Designing a nanobody against an SgcJ/EcaC family oxidoreductase

We start with a nanobody that is modelled to meet its target mainly through CDR2, with help from CDR1, CDR3 and the framework. The target is an SgcJ/EcaC family oxidoreductase from an Acidobacteriota bacterium, possibly just one domain of it. Nothing here is measured: every structure and every effect on binding is a model's prediction.

The target sequence: MSATYDAIQAGNANFMAAFQRGDAAGVAACYTADGQLLPPGSTPLSGTANITAFWQGAMSLGIKSAQLATQSIEERGDLAVEVGQYTLDIQPDGTAAMTDIGKYVVVWKNDGGTWKLHVDIWNTNNPA

The starting nanobody: EVQLVESGGGLVQAGGSLRLSCVASGIISAGNLLAWYRQPPGNERDWVATIYMSLKSYADSVKGRFTVSRDNAKNTLYLQMNSLEPEDTATYYCWDYNNKIWGQGTLVTVSS

Folding the sequences together gives this model.
């Protein structure tokens, strides 16, 4: 496994752990300061404050956890492209659990020796 | 601003069917987490069903009898209620988790 692969696995682990504990700011810290989210049904969101607000909103809606599984990584210098599968566990209080499985592409950026999520796009595998 | 208006309630005999609608006055996206709740007379609101994109979940008491669905082009959430029982008598509300708004409710009365 490459050093970049290991760094991206560590970054994804940090993301998942922050999400599990309900720490939206911790999730946003996994992104570069000028990072972008491209969520389904939304225009792009940029920067730490907007990324924090997005993930806080997701947690408040009842999204309890995110599992990230890398399928491929292609490294180009200070950038790397990850394709992966996500699993979201969704359970608003007092309801039955739901599981959303989908796919993502993340452009990672080496930011001063640390690999961070730079551009993050995803959508569900479920039919429309 | 978004407003939710339920309709389709009424009096129905046990074993019958009704289809409830919840129409949004603003745009609700496919990514909104939407739900049906019901409030039986003299009781608290109880969760009935949730829909997120094509994912659906149901309270045990309604599984196999009720189906939630959405038509995003019409900004409408539906609840198809089959095999109705007197215990299903309640005011039914739609709920939008993203906008944190309730509809006004529609009364369903199931007679024996």

Numbering is sequential along each chain, without an antibody scheme. In CDR2, T50 and S57 rest against target M98, Y52 against target I90 and D100, M53 against target T124, and L55 against target D100 and N126. Binder S54 hydrogen-bonds to the backbone of target P127. Binder L33 and Y97 share target P92, binder N98 meets helical target L61, and framework W47 covers target T95 and A96. The starting design is our current lead, and mutations are always in the binder.

1. We begin with L33→F in CDR1 and L55→S in CDR2, and predicted affinity decreases. The leucines lay against target P92 and against target D100 and N126, respectively. The mutant cannot be placed reliably, so we have no new contacts to explain the drop.

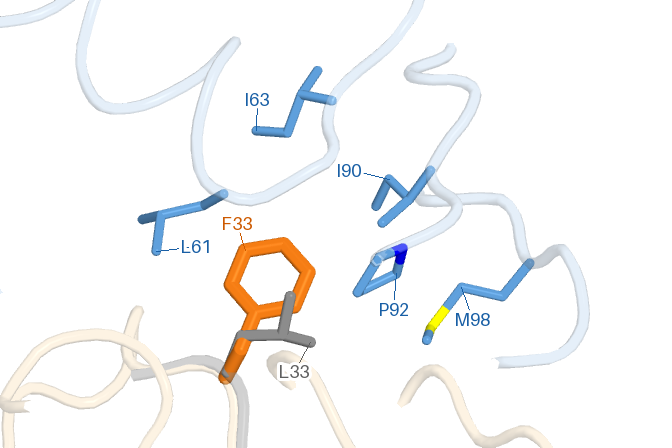
L33→F near target L61, I90 and P92, with the old side chain gray, the new one orange and target residues blue. Dashes in these pictures mark polar contacts in a single prediction; the text follows the consensus of the predictions, so the two can differ.

2. Next come G31→F in CDR1 and S54→G in CDR2, which are expected to enhance affinity greatly. Glycine 31 had no lasting contact, whereas phenylalanine reaches target loop residues P40 and G41. Position 54 gives up its hydrogen bond to target P127. The added nonpolar contact plausibly outweighs that loss, and both mutations enter the current lead.

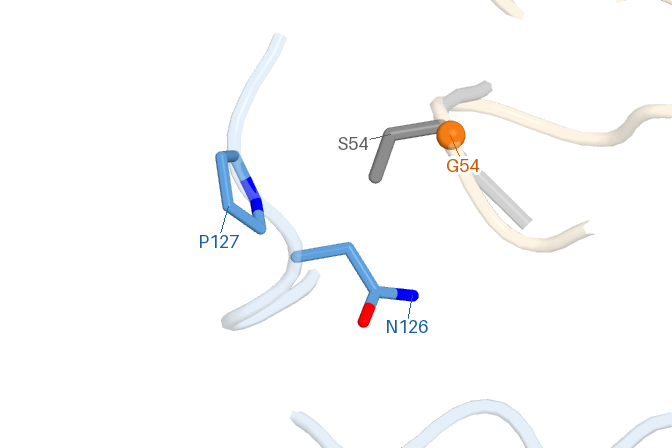
S54→G beside target N126 and P127.

3. With L33→W and, in CDR3, Y97→F, predicted affinity decreases sharply. Both positions still touch target P92, and tryptophan also reaches target I90 and M98. Binder Y52, however, loses target I90, so the bulky indole may be displacing a useful neighbor.

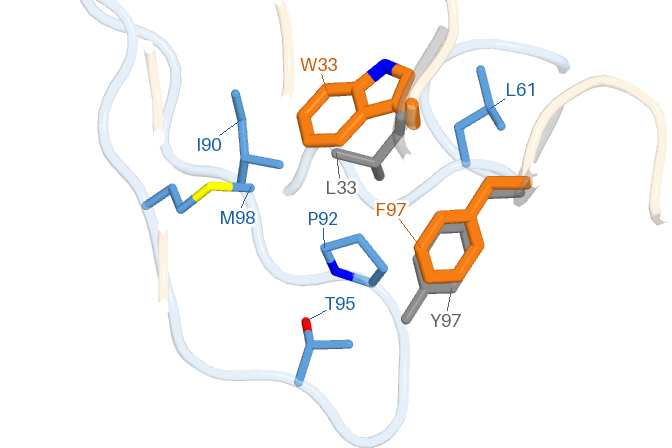
L33→W and Y97→F with target I90, P92 and M98.

4. The pair L33→I and L55→G is expected to reduce affinity substantially. Isoleucine keeps target P92 and adds target L61, but glycine has no side chain to replace leucine's contact with target D100 and N126. Binder F31 also slips from target P40 and G41 to target F54, suggesting that the fit has shifted.

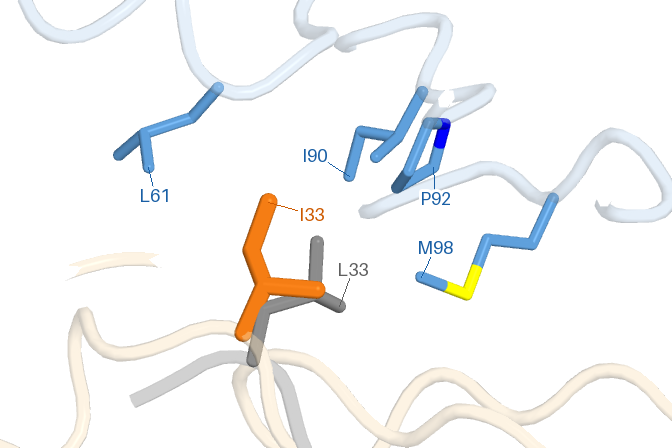
L33→I among target L61, I90, P92 and M98.

5. Now take Y52→Q and M53→F, neighbors in CDR2. Predicted affinity decreases steeply. The original residues covered target I90, D100 and T124, and the mutant has no dependable binding mode. Losing a ring at 52 or forcing one in at 53 could be responsible.

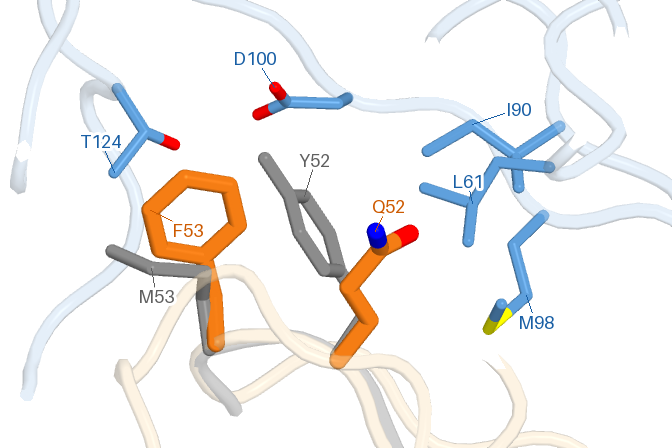
Y52→Q and M53→F laid onto the earlier design's pose, near target I90, D100 and T124.

6. For Y52→V with Y97→L, we see a large decrease in predicted affinity. Smaller aliphatic groups replace the rings that met target I90, D100 and P92, and the placement is again uncertain. The shared loss of Y52 hints that this ring matters, though it never changes alone.

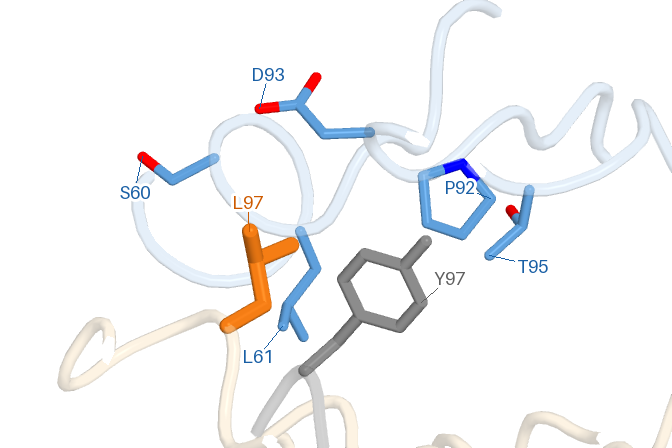
Y97→L near target L61, P92 and T95.

7. G54→S and K56→T, both in CDR2, leave predicted affinity about the same. Serine restores the bond to the backbone of target P127, while threonine, like lysine, only grazes target M98. That bond seems to be worth little, which points to F31 as the likelier source of design 2's gain. We keep the current lead.

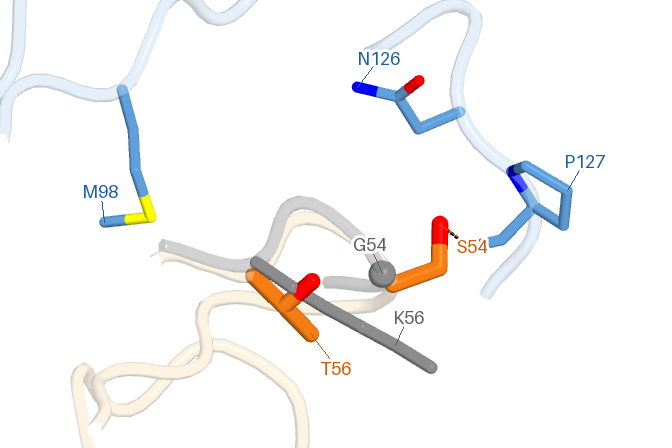
G54→S and K56→T with target M98, N126 and P127.

8. Combining L55→S with Y97→F is expected to enhance affinity. Where leucine simply leaned on polar residues, serine hydrogen-bonds to target N126 and the backbone of target T99. Phenylalanine keeps target P92. Nearby, binder M53 gains target P40 and bonds through its backbone to target N126, and binder S57 bonds to the backbone of target A96. A small hydroxyl side chain may let CDR2 settle closer. Both mutations appeared earlier alongside changes at 33, and both now join the current lead.

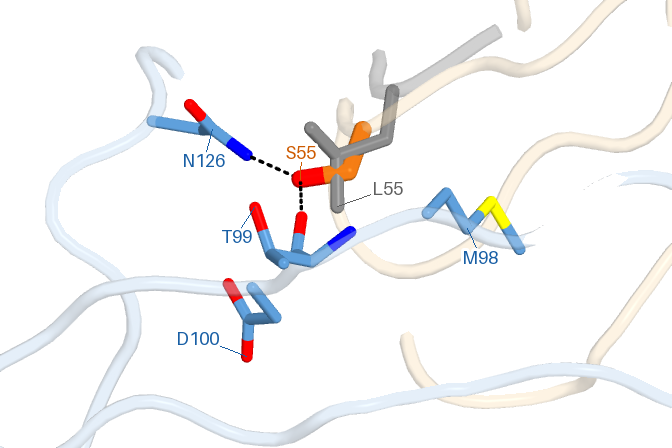
L55→S beside target T99, D100 and N126.

9. When we make S55→V and S57→E, predicted affinity decreases markedly. Valine touches target M98 but cannot make serine's hydrogen bonds. Glutamate stays against target A96 and M98 without the backbone bond, and binder M53 loses its bond to target N126. Dismantling this polar network probably explains the cost.

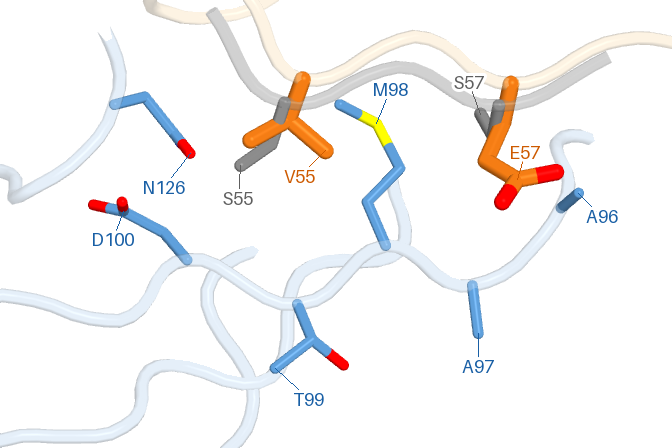
S55→V and S57→E along target A96, M98, T99 and N126.

10. L33→F with M53→Q brings essentially no change in predicted affinity. Phenylalanine extends from target P92 to L61, I63 and I90. Glutamine keeps target T124 and N126 but lets go of P40, and binder S57 loses its hydrogen bond. Gains and losses may cancel, and the current lead stands.

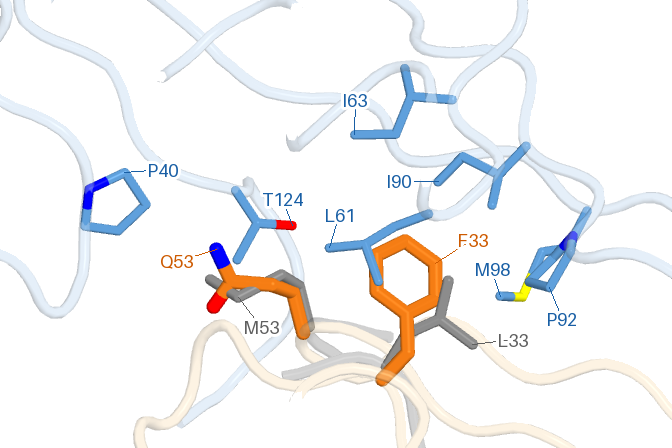
L33→F and M53→Q with target P40, L61, I63, I90, P92 and T124.

11. Here we have M53→N and S55→W, expected to reduce affinity considerably. Asparagine trades target P40 for a hydrogen bond to target D100. Tryptophan spreads over target T99, D100, I101 and N126, bonding to target D100 and T124. These richer contacts do not explain the result, although serine's bonds to target T99 and N126 are gone.

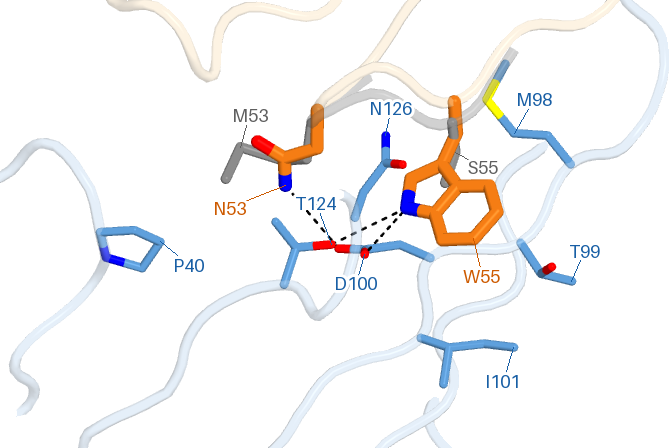
M53→N and S55→W around target T99, D100, T124 and N126.

12. After F31→W and M53→E, predicted affinity is roughly unchanged. Both positions lose target P40, and tryptophan finds no stable partner, while glutamate retains target T124 and the backbone bond to target N126. The contacts leave it unclear why the losses cost so little, given design 2. Neither mutation is kept.

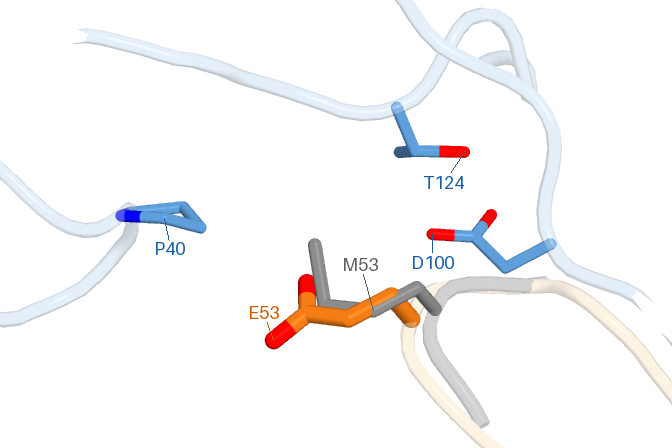
M53→E near target P40, D100 and T124.

13. Y52→F together with S57→Q is expected to reduce affinity strongly. Without the hydroxyl, the ring keeps target I90 and gains I63 but leaves D100. Glutamine shifts the backbone hydrogen bond from target A96 to A97. Tyrosine's polar tip or serine's compactness may be needed, and new contacts elsewhere do not compensate.

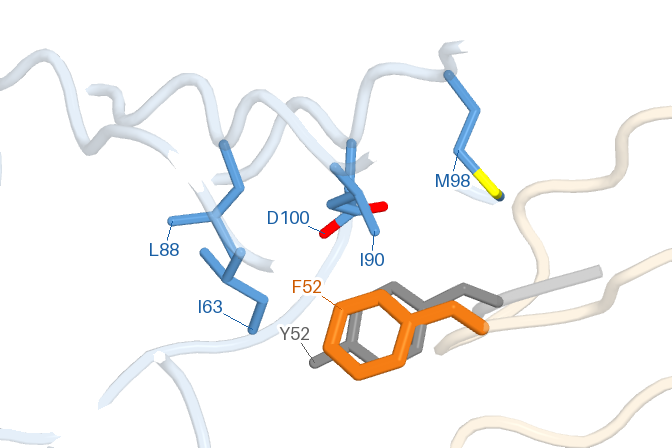
Y52→F among target I63, I90 and D100.

14. Staying in CDR2, T50→S and S57→D produce a large decrease in predicted affinity. Both original residues lay against target M98, and the mutant's position is unresolved. Removing a methyl group and adding a charge could each be unfavorable beside that nonpolar side chain.

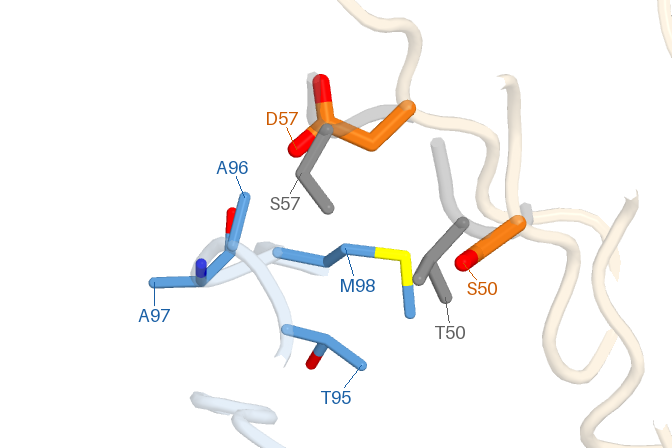
T50→S and S57→D near target A96 and M98.

15. With F31→L and M53→N, predicted affinity increases. Leucine holds target P40 and adds helical target F54. Asparagine gives up target P40 but keeps T124 and N126, and its short amide hydrogen-bonds to the carboxylate of target D100. Binder Y52 also gains target I63. Each side chain seems to suit its surroundings, and both enter the current lead. In hindsight, W55 looks the likelier problem in design 11.

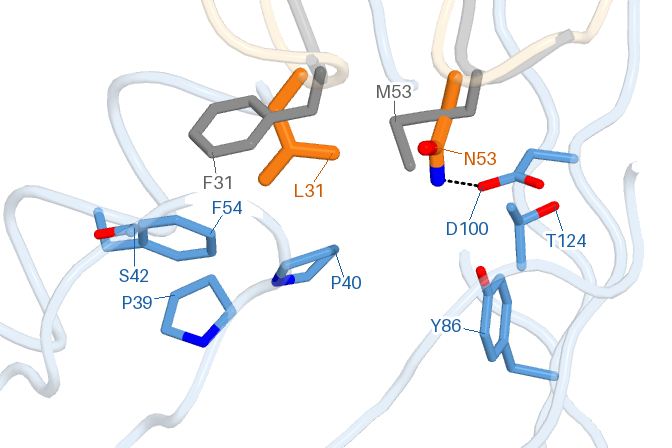
F31→L and M53→N with target P40, F54, D100 and T124.

16. L33→V and S55→P are expected to reduce affinity by a wide margin. The shorter valine keeps target L61 but misses P92. Proline lies against target M98, T99 and D100, yet has no hydrogen to donate and constrains the loop. Serine's bonds disappear, as do those from binder N53 to target D100 and N126, which probably contributes.

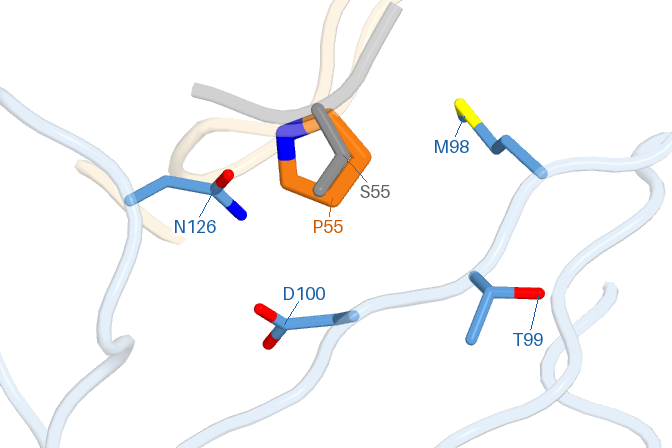
S55→P against target M98, T99, D100 and N126.

17. Turning to N53→H and G54→R, we find that predicted affinity decreases greatly. Histidine retains target T124 but loses the bonds to target D100 and N126. Arginine stretches along target N126, P127 and A128, where glycine made only glancing contact. Touching the target's tail apparently cannot replace those bonds.

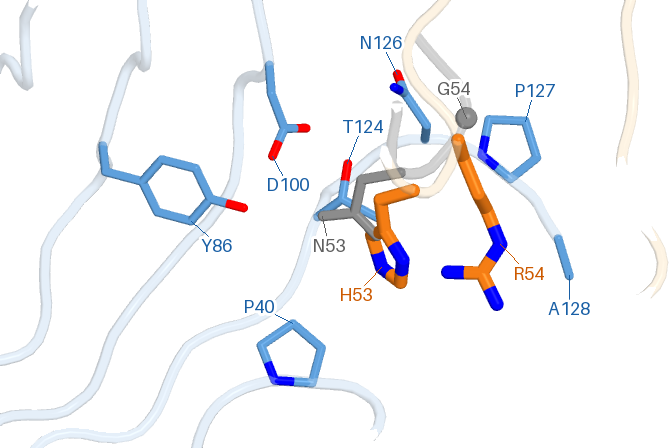
N53→H and G54→R with target D100, T124, N126, P127 and A128.

18. S55→D paired with F97→G is expected to reduce affinity. Aspartate still bonds to target N126, but loses target T99 and puts a negative charge beside target D100. Glycine abandons target P92, and binder Y52 and S57 lose contacts too. Repulsion and the missing ring are both plausible causes.

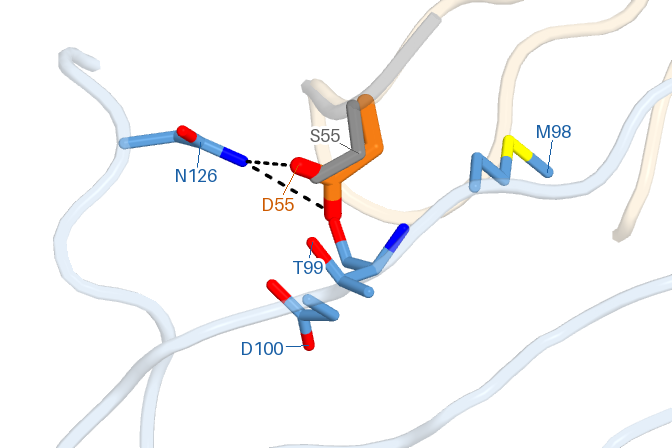
S55→D beside target T99, D100 and N126.

19. For I51→A and G54→Y in CDR2, predicted affinity decreases. Position 51 loses its faint contact with target M98, and tyrosine settles against target N126 and A128. Binder Y52 slips off target D100, and binder S57 loses its hydrogen bond, so either mutation may be distorting the loop.

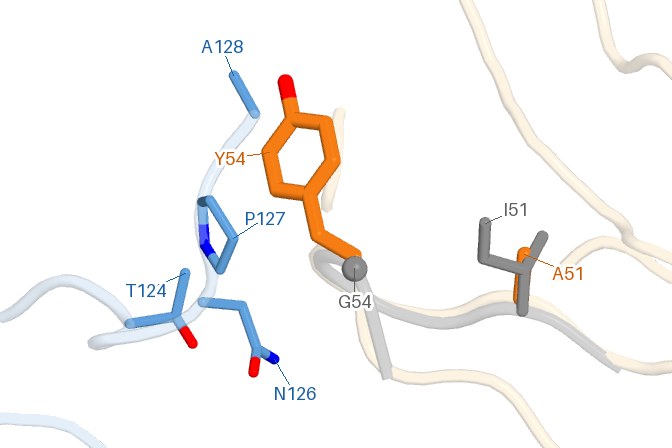
I51→A and G54→Y with target T124, N126, P127 and A128.

The best design overall is design 15, which carries G31→L, M53→N, S54→G, L55→S and Y97→F. Its predicted affinity is far higher than at the start, and its interface is modelled with confidence.

Its sequence: EVQLVESGGGLVQAGGSLRLSCVASGIISALNLLAWYRQPPGNERDWVATIYNGSKSYADSVKGRFTVSRDNAKNTLYLQMNSLEPEDTATYYCWDFNNKIWGQGTLVTVSS

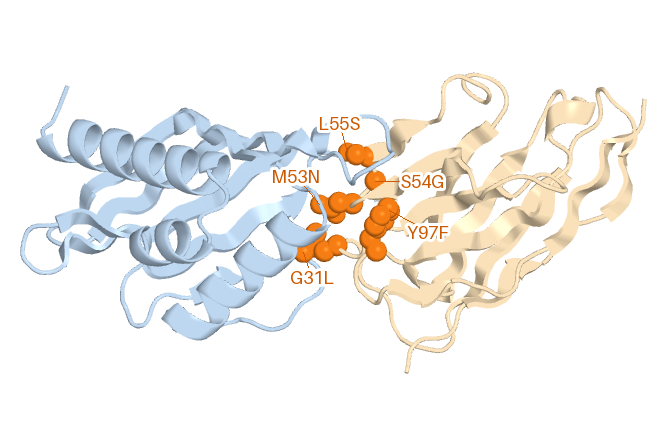
The whole final complex, with the target pale blue, the binder pale orange and side chains that differ from the start as orange spheres.

So what does this target want? Because mutations come in pairs, preferences at single positions remain inferences. The predictions favor a CDR2 with short polar side chains along the target strand running from M98 to D100 and its neighbors. Binder N53 bonds to target D100 and N126, S55 to target T99 and N126, and S57 to target A96. Position 53 also tolerates methionine, glutamine or glutamate.

Around that polar center, the predictions favor nonpolar contact: binder L31 on target P40 and F54, L33 and F97 on target P92, T50 on target M98, and Y52 spanning target I63, I90 and D100. Binder W47 and N98 also contribute contacts but are never varied.

They disfavor replacing Y52 or S57, rings at 53, and large residues at 54. At 55, designs lacking serine's bond to the target backbone fare worse, whether the substitute is nonpolar, bulky or acidic. Above all, the predictions favor preserving CDR2's hydrogen bonds over adding bulk for extra contact.